# Mutations in a helical minibinder against a Nocardioidaceae protein

The starting design was a two-helix minibinder of 63 residues, lying against a largely helical surface of a putative T7SS secretion signal domain-containing protein from Nocardioidaceae.

Target sequence: MYGDTTAIRRRAAELRERAEEIRAEADRLVARTDAIGWLGQAGDALRERVRERAVALRRSASRHEDAADALDRHAREVDHLKHLIDEIERRARRLLDAAEGWASTWLRHFDPPAPGHLGWLHVEVPGL

Starting design: SYIELLRLIIRLEAKLAQEIAMLAAGAPPEDIRRIMEEIREVIRQMRELIRELEERERREQQQ

Here is the predicted structure of the unmutated complex.
Amino acid sequence: MYGDTTAIRRRAAELRERAEEIRAEADRLVARTDAIGWLGQAGDALRERVRERAVALRRSASRHEDAADALDRHAREVDHLKHLIDEIERRARRLLDAAEGWASTWLRHFDPPAPGHLGWLHVEVPGL
Amino acid sequence: SYIELLRLIIRLEAKLAQEIAMLAAGAPPEDIRRIMEEIREVIRQMRELIRELEERERREQQQ
């Protein structure tokens, strides 16, 4: 069987959960550091640095969502290929079963031409 | 300290970038699981440090 898309889709869901986690942490960081009463230039510098990091974290969350979207798209492509491969395999089995039936019938009832006889040119042999 | 908080945030950013890079490179599932666990631990440490900073600030204002 070609590929297990359940695992791929599970990974995509985990990445989306990570993105929500990251955005919540970014929001929490900004809110908590803004609420701390540390005054002066050092406090202002910390809060500005935390806001800069929050922007970077939100960008990372977006990259995780993009990766999840790519994984879901890939899973849909794999599912489509899996159905095509299943169709091809079923078709091949029907052809092999028909060939086996032909071979069985052919062997029971086939009266082959003598070796070197031109009649061999008209014989349809399974597997050729 | 606040410097430690900034260091943890930067570590989180680095690990998140590593996670994306490993996914793009097709890293084995065990390696992806490991980096996901490491990220969860960094977040836990950040949350604990923030709680400690809030407690310290509250005590200093009461003093």
């Amino acid at each position: 069987m070609y590929g297990d898309t359940t695992a791929i889709r599970r990974r995509a869901a985990e990445l989306r959960e990570r993105a929500e986690e990251i955005r919540a942490e970014a929001d929490r960081l900004v809110a908590r550091t803004d609420a701390i009463g540390w005054l002066g230039q050092a406090g202002d510098a910390l809060r500005e640095r935390v806001r800069e990091r929050a922007v970077a974290l939100r960008r990372s969350a977006s990259r995780h969502e993009d990766a999840a979207d790519a994984l879901d798209r890939h899973a849909r492509e794999v599912d489509h290929l899996k159905h095509l491969i299943d169709e091809i395999e079923r078709r091949a089995r029907r052809l092999l079963d028909a060939a086996e039936g032909w071979a069985s019938t052919w062997l029971r009832h086939f009266d082959p031409p003598a070796p070197g006889h031109l009649g061999w040119l008209h014989v349809e042999v399974p597997g050729l | 300290s606040y410097i430690e908080l900034l260091r943890l945030i930067i570590r989180l950013e680095a690990k998140l970038a590593q996670e994306i890079a490993m996914l793009a490179a097709g890293a084995p599932p065990e390696d992806i699981r490991r980096i996901m666990e490491e990220i969860r631990e960094v977040i836990r440490q950040m949350r604990e440090l923030i709680r400690e900073l809030e407690e310290r600030e509250r005590r200093e204002q009461q003093q």

On the binder's first helix, Y2, L6, I9, L12, L16 and I20 packed along a strip including target L46, L29, L57, I22 and H64. Its second helix ran from target R11 to the loop at target I36 and G37. Binder E13, E19, R47 and E54 formed salt bridges with target R53, R18, E25 and R32, respectively.

All structures and effects on binding were computed rather than measured. Each mutant was compared with the parent sequence, the best design up to that point. Residues belong to the binder unless marked as the target's.

## E13Y

The E13Y mutant, modelled with the target, seemed no different as a binder, and the parent sequence was kept. On the first helix, E13 had paired with target R53 and packed against target L57. Tyrosine cannot form that salt bridge, and the binder adopted another pose, with Y13 hydrogen-bonding to target E89 and resting on target W120.

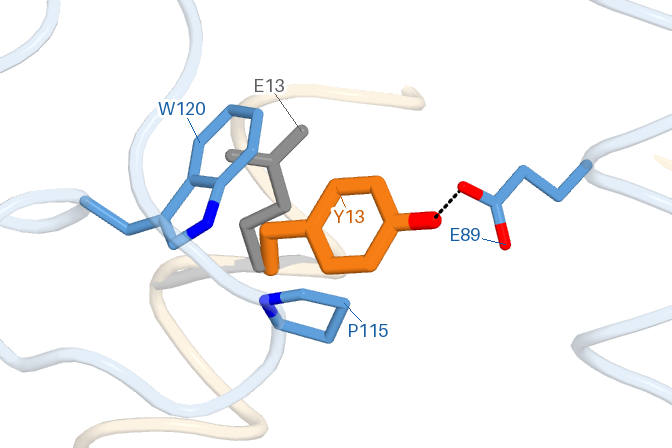
E13Y near target E89, P115 and W120, with the earlier binder overlaid on the new pose (old side chain gray, new orange, target residues blue). Dashes in these pictures mark polar contacts in a single prediction; a bond that most other predictions lack is treated as absent in the text.

## L12Q and E54Q

All told, this mutant was predicted to bind far more weakly and was discarded. L12 had packed against target L57, and E54 had paired with target R32. The glutamines made a hydrophobic contact polar and removed a complementary charge. No reliable pose emerged, and either mutation could have been responsible.

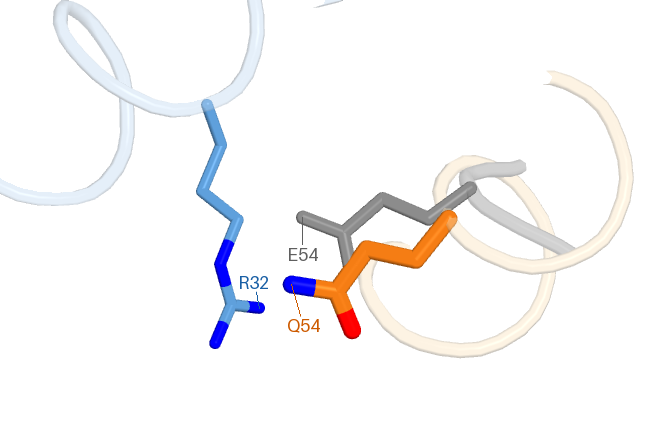
E54Q beside target R32, overlaid on the earlier pose.

## L5A, R47K and E57D

These mutations probably impaired binding, according to the prediction, and were dropped. L5 had grazed target L29 and T33, R47 had paired with target E25, and E57 had lain against target I36 and G37. In an altered pose, A5 had no consistent partner, K47 met target I88 and D57 brushed target L95. Preserving both charges was not enough to preserve the arrangement.

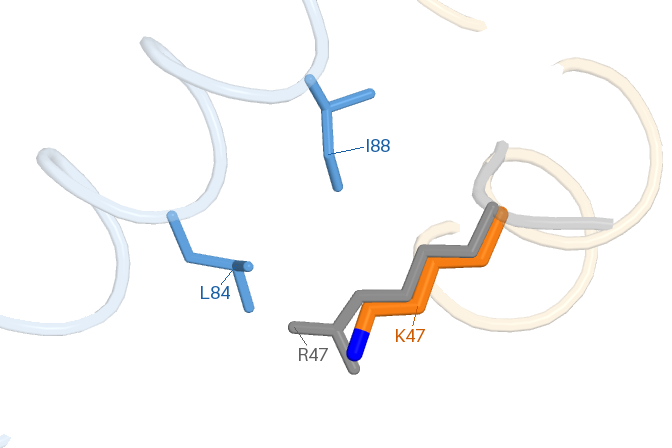
R47K near target L84 and I88, with the earlier binder overlaid on the new pose.

## Y2R, E13A and L23Y

Predicted target engagement was comparable to that of the parent sequence, which was retained. The first helix gave up the contacts of Y2 with target W38 and L46, E13 with target R53 and L57, and L23 with target R11 and L15. The binder sat differently: R2 hydrogen-bonded to the backbone of target L95, A13 touched target M1 and W120, and Y23 met target I8 and H74.

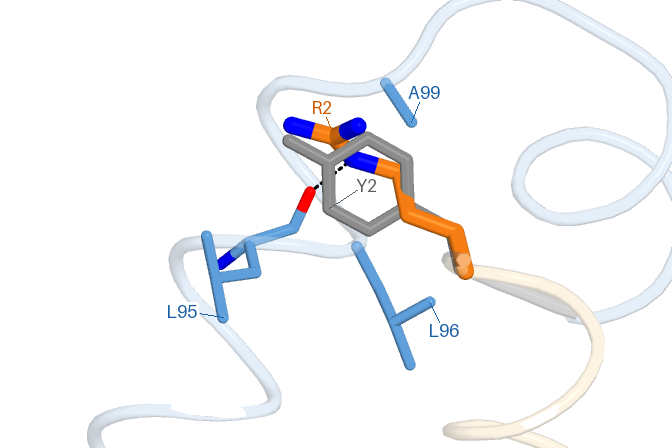
Y2R near target L95, L96 and A99, with the earlier binder overlaid on the new pose.

## E19D and E54D

Modelled with the target, this mutant appeared a much weaker binder and was set aside. E19 had paired with target R18 and hydrogen-bonded to target H64, while E54 had paired with target R32. No dependable pose remained. Aspartate keeps the charge but is one methylene shorter, suggesting that reach mattered at one or both positions.

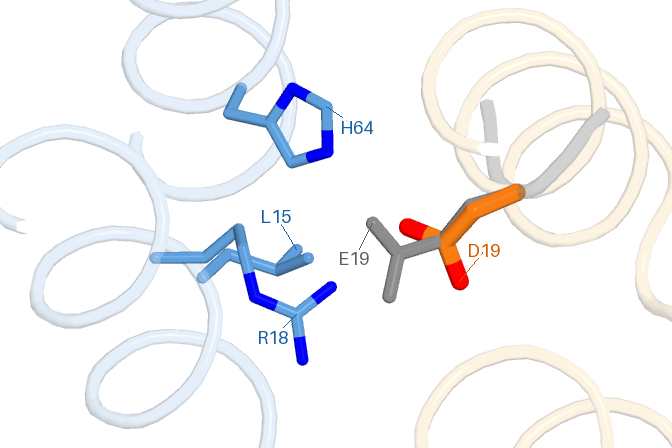
E19D beside target L15, R18 and H64, overlaid on the earlier pose.

## Y2M and E19N

Overall, this mutant was predicted to bind no differently, so the parent sequence stood. M2 packed against target L95, L96 and A99, whereas Y2 had met target W38 and L46. Neutral N19 lost the links to target R18 and H64 and only grazed target Y2. Because the pose changed, the tie did not show that the original contacts were dispensable.

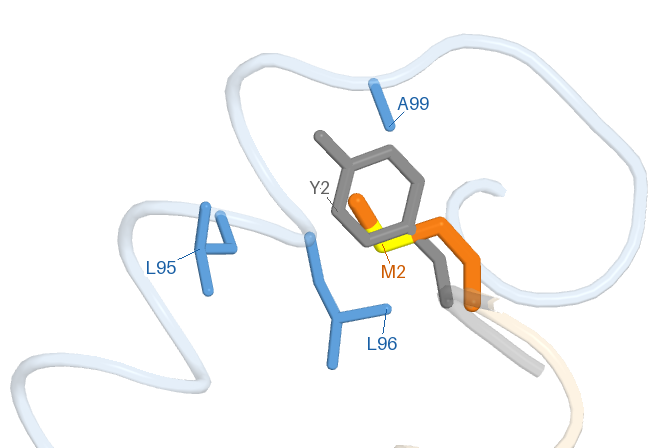
Y2M near target L95, L96 and A99, with the earlier binder overlaid on the new pose.

## I32L and I50V

These second-helix mutations were predicted to improve binding, and the mutant became the parent sequence. L32 packed against target R11, as isoleucine had. The smaller V50 kept its contact with target R32 but left target L29, and L23 lost its packing against target R11 and L15. The contacts did not explain the gain, and neither mutation was tested alone.

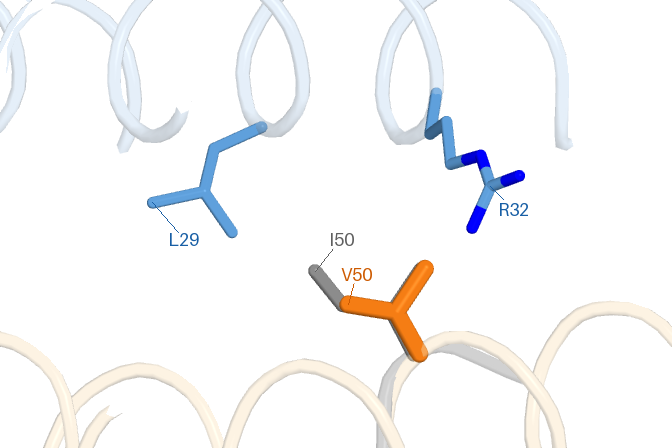
I50V beside target L29 and R32.

## L5A, E19D and R40L

Predicted engagement fell far below that of the parent sequence, and the mutations were rejected. L5 had packed against target L29, E19 had engaged target R18 and H64, and R40 had paired with target E21. The mutant, with no credible pose, shortened the first two side chains and removed the third's charge. E19D had now appeared in two large losses, though never alone.

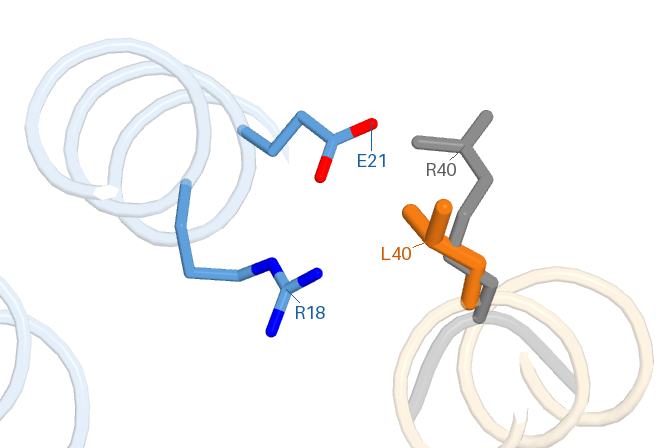
R40L beside target R18 and E21, overlaid on the earlier pose.

## Y2R and L5F

This mutant seemed a far weaker binder when modelled and was not retained. Y2 had packed against target W38 and L46, and L5 against target L29. No reliable pose was found. A charge or a bulkier ring may have fitted this hydrophobic patch poorly, although Y2R had earlier been tolerated in another pose.

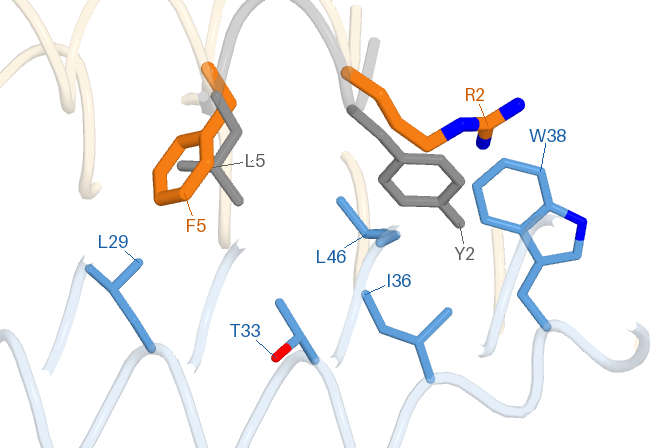
Y2R and L5F beside target L29, T33, I36, W38 and L46, overlaid on the earlier pose.

## L12K and L32H

On balance, this mutant was expected to bind much more weakly and was discarded. The leucines had packed against target L57 and R11, respectively, and their polar replacements yielded no convincing pose. Together with L12Q, this suggested a hydrophobic preference at position 12, though neither mutation there was isolated.

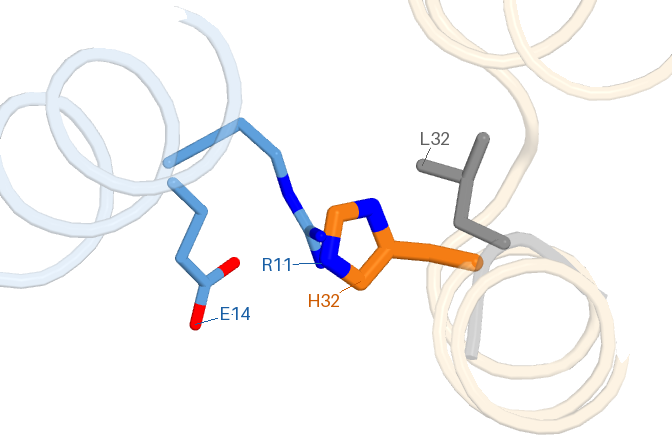
L32H beside target R11 and E14, overlaid on the earlier pose.

## L32E and M46F

In the prediction, these mutations greatly impaired binding, leaving the parent sequence in place. L32 had rested on target R11, and M46 on target L29. Glutamate might have paired with that arginine, but the pose shifted: E32 only brushed target H74, while F46 packed against target I88 and E89.

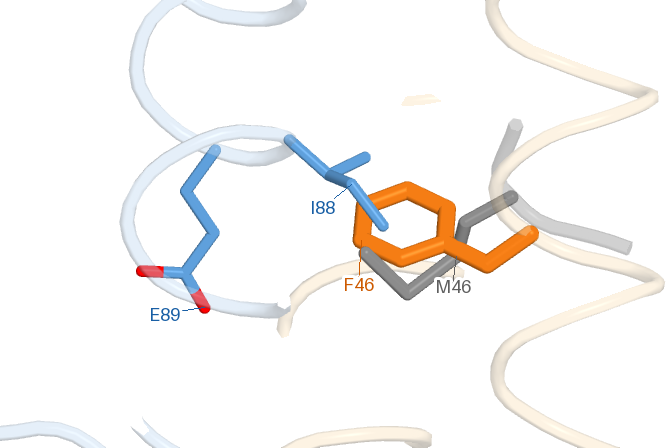
M46F near target I88 and E89, with the earlier binder overlaid on the new pose.

## V50Y

The predicted effect of V50Y was reduced engagement, and valine was kept. V50 had packed against target R32. Y50 also reached target R28 and L29 and hydrogen-bonded to target E25, so added contacts brought no benefit. The ring may have crowded a space better suited to valine or isoleucine.

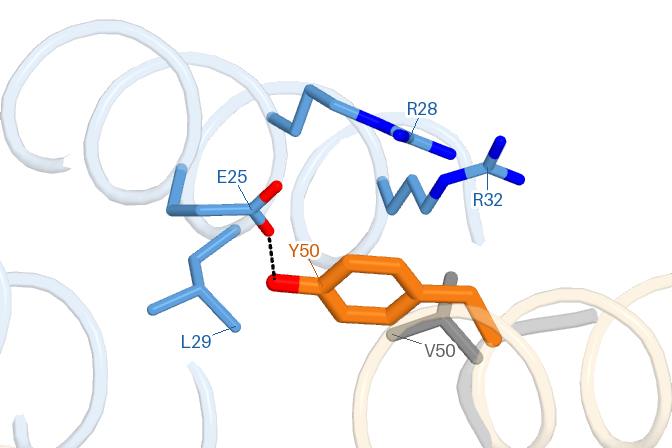
V50Y beside target E25, R28, L29 and R32.

## R47N and E54L

The modelled mutant appeared a weaker binder and was dropped. R47 had paired with target E25, despite lying near the like-charged target R28, and E54 had paired with target R32. N47 hydrogen-bonded to target E25 and R32, while L54 packed against target I36. These neutral contacts apparently did not compensate for the lost salt bridges.

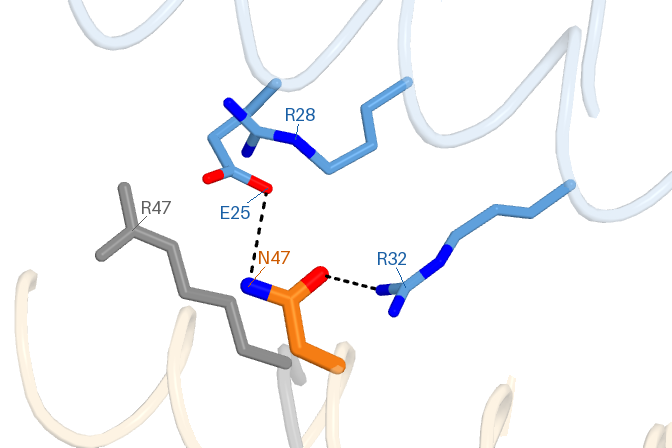
R47N beside target E25, R28 and R32.

## M36V

All told, the M36V mutant was predicted to bind far more strongly and became the parent sequence. On the second helix, M36 had only grazed target R11, E14 and R18, whereas V36 packed against target R18. Elsewhere, L12 gained packing against target I22, E19 against target R18 and E54 against target I36. Replacing a long, flexible side chain with a compact one may have let both helices settle more closely.

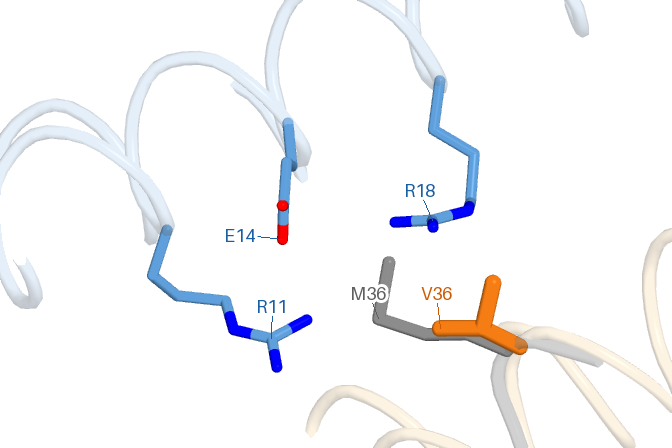
M36V beside target R11, E14 and R18.

## E19K, L53Q and E57R

These mutations were predicted to impair binding severely and were rejected. E19 had engaged target R18 and H64, while L53 and E57 had covered the target loop from I36 to W38. In a different pose, K19 paired with target E77, Q53 met target L95 and R57 grazed target R94, L95 and A98. Repulsion between K19 and target R18 may have contributed, as may the lost hydrophobic side chain at position 53.

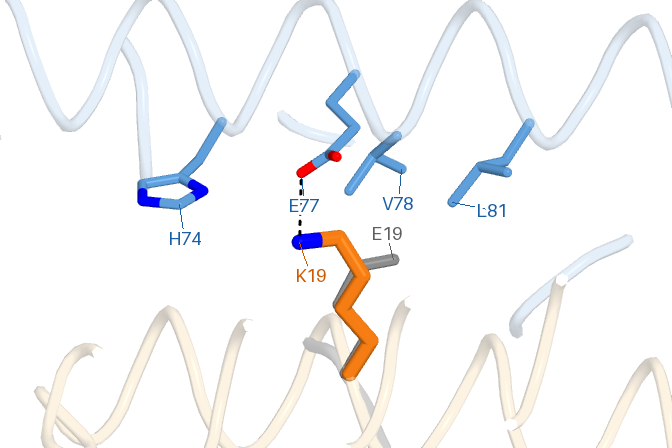
E19K near target H74, E77, V78 and L81, with the earlier binder overlaid on the new pose.

## L23A, V42T and E57A

Predicted engagement improved over the parent sequence, and all three mutations were kept. L23 had skimmed target R11, L15, A67 and L71, whereas A23 packed against target L15. Position 42 had no consistent partner before or after, and A57 only brushed the target loop on which E57 had rested.

L5, E19 and I20 gained packing against target L29, L15 and R63, respectively, while Y2, L16 and I43 lost it against target W38, S60 and E21. The smaller A23 may have helped reseat the first helix, but no mutation could be credited individually.

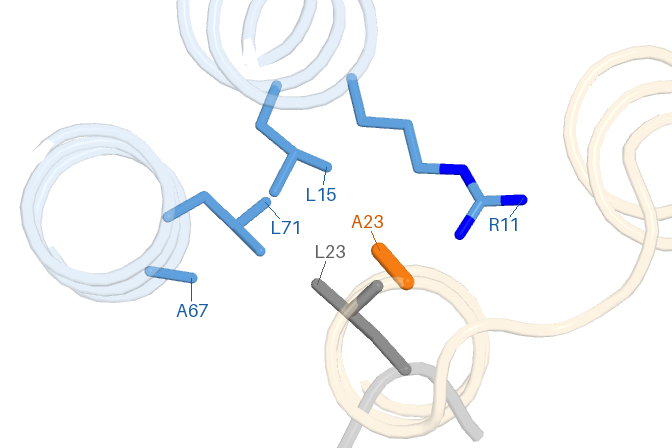
L23A beside target R11, L15, A67 and L71.

## The resulting design

The best design carried L23A, I32L, M36V, V42T, I50V and E57A. It was predicted to bind far more strongly than the starting design, with a confidently modelled interface.

Final sequence: SYIELLRLIIRLEAKLAQEIAMAAAGAPPEDLRRIVEEIRETIRQMRELVRELEERARREQQQ

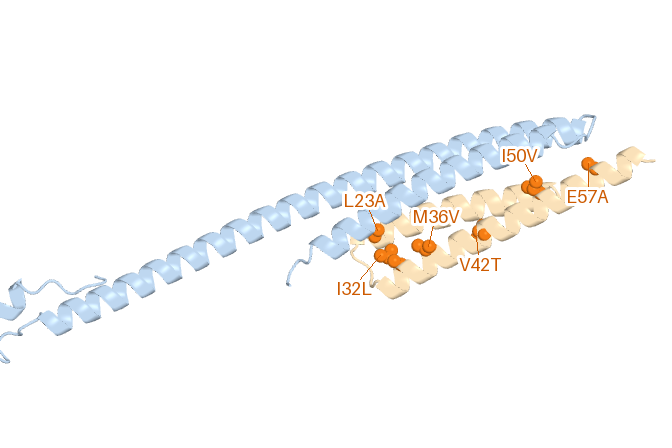
The final complex, with the target pale blue, the binder pale orange and side chains differing from the start as orange spheres.

## What the predictions favored

The predictions favored a hydrophobic first-helix face, with L5, I9, L12, L16 and I20 covering target L29, L57, I22 and H64. Aliphatic side chains also suited the nonpolar stems of target arginines, with L32 on target R11, V36 on target R18 and V50 on target R32. Compact residues did well at positions 23, 36 and 50, with the clearest evidence for V36.

Long, complementary charged side chains completed the interface: E19, E54 and R47 paired with target R18, R32 and E25. E13 and R40 also paired with target R53 and E21, although mutants lacking E13 did about as well in other poses.

The predictions disfavored tyrosine at position 50. Less certainly, because these mutations came in combinations, they argued against polar residues at 12 and 32, aspartate or lysine at 19, and shortening or neutralizing the side chains at 47 and 54.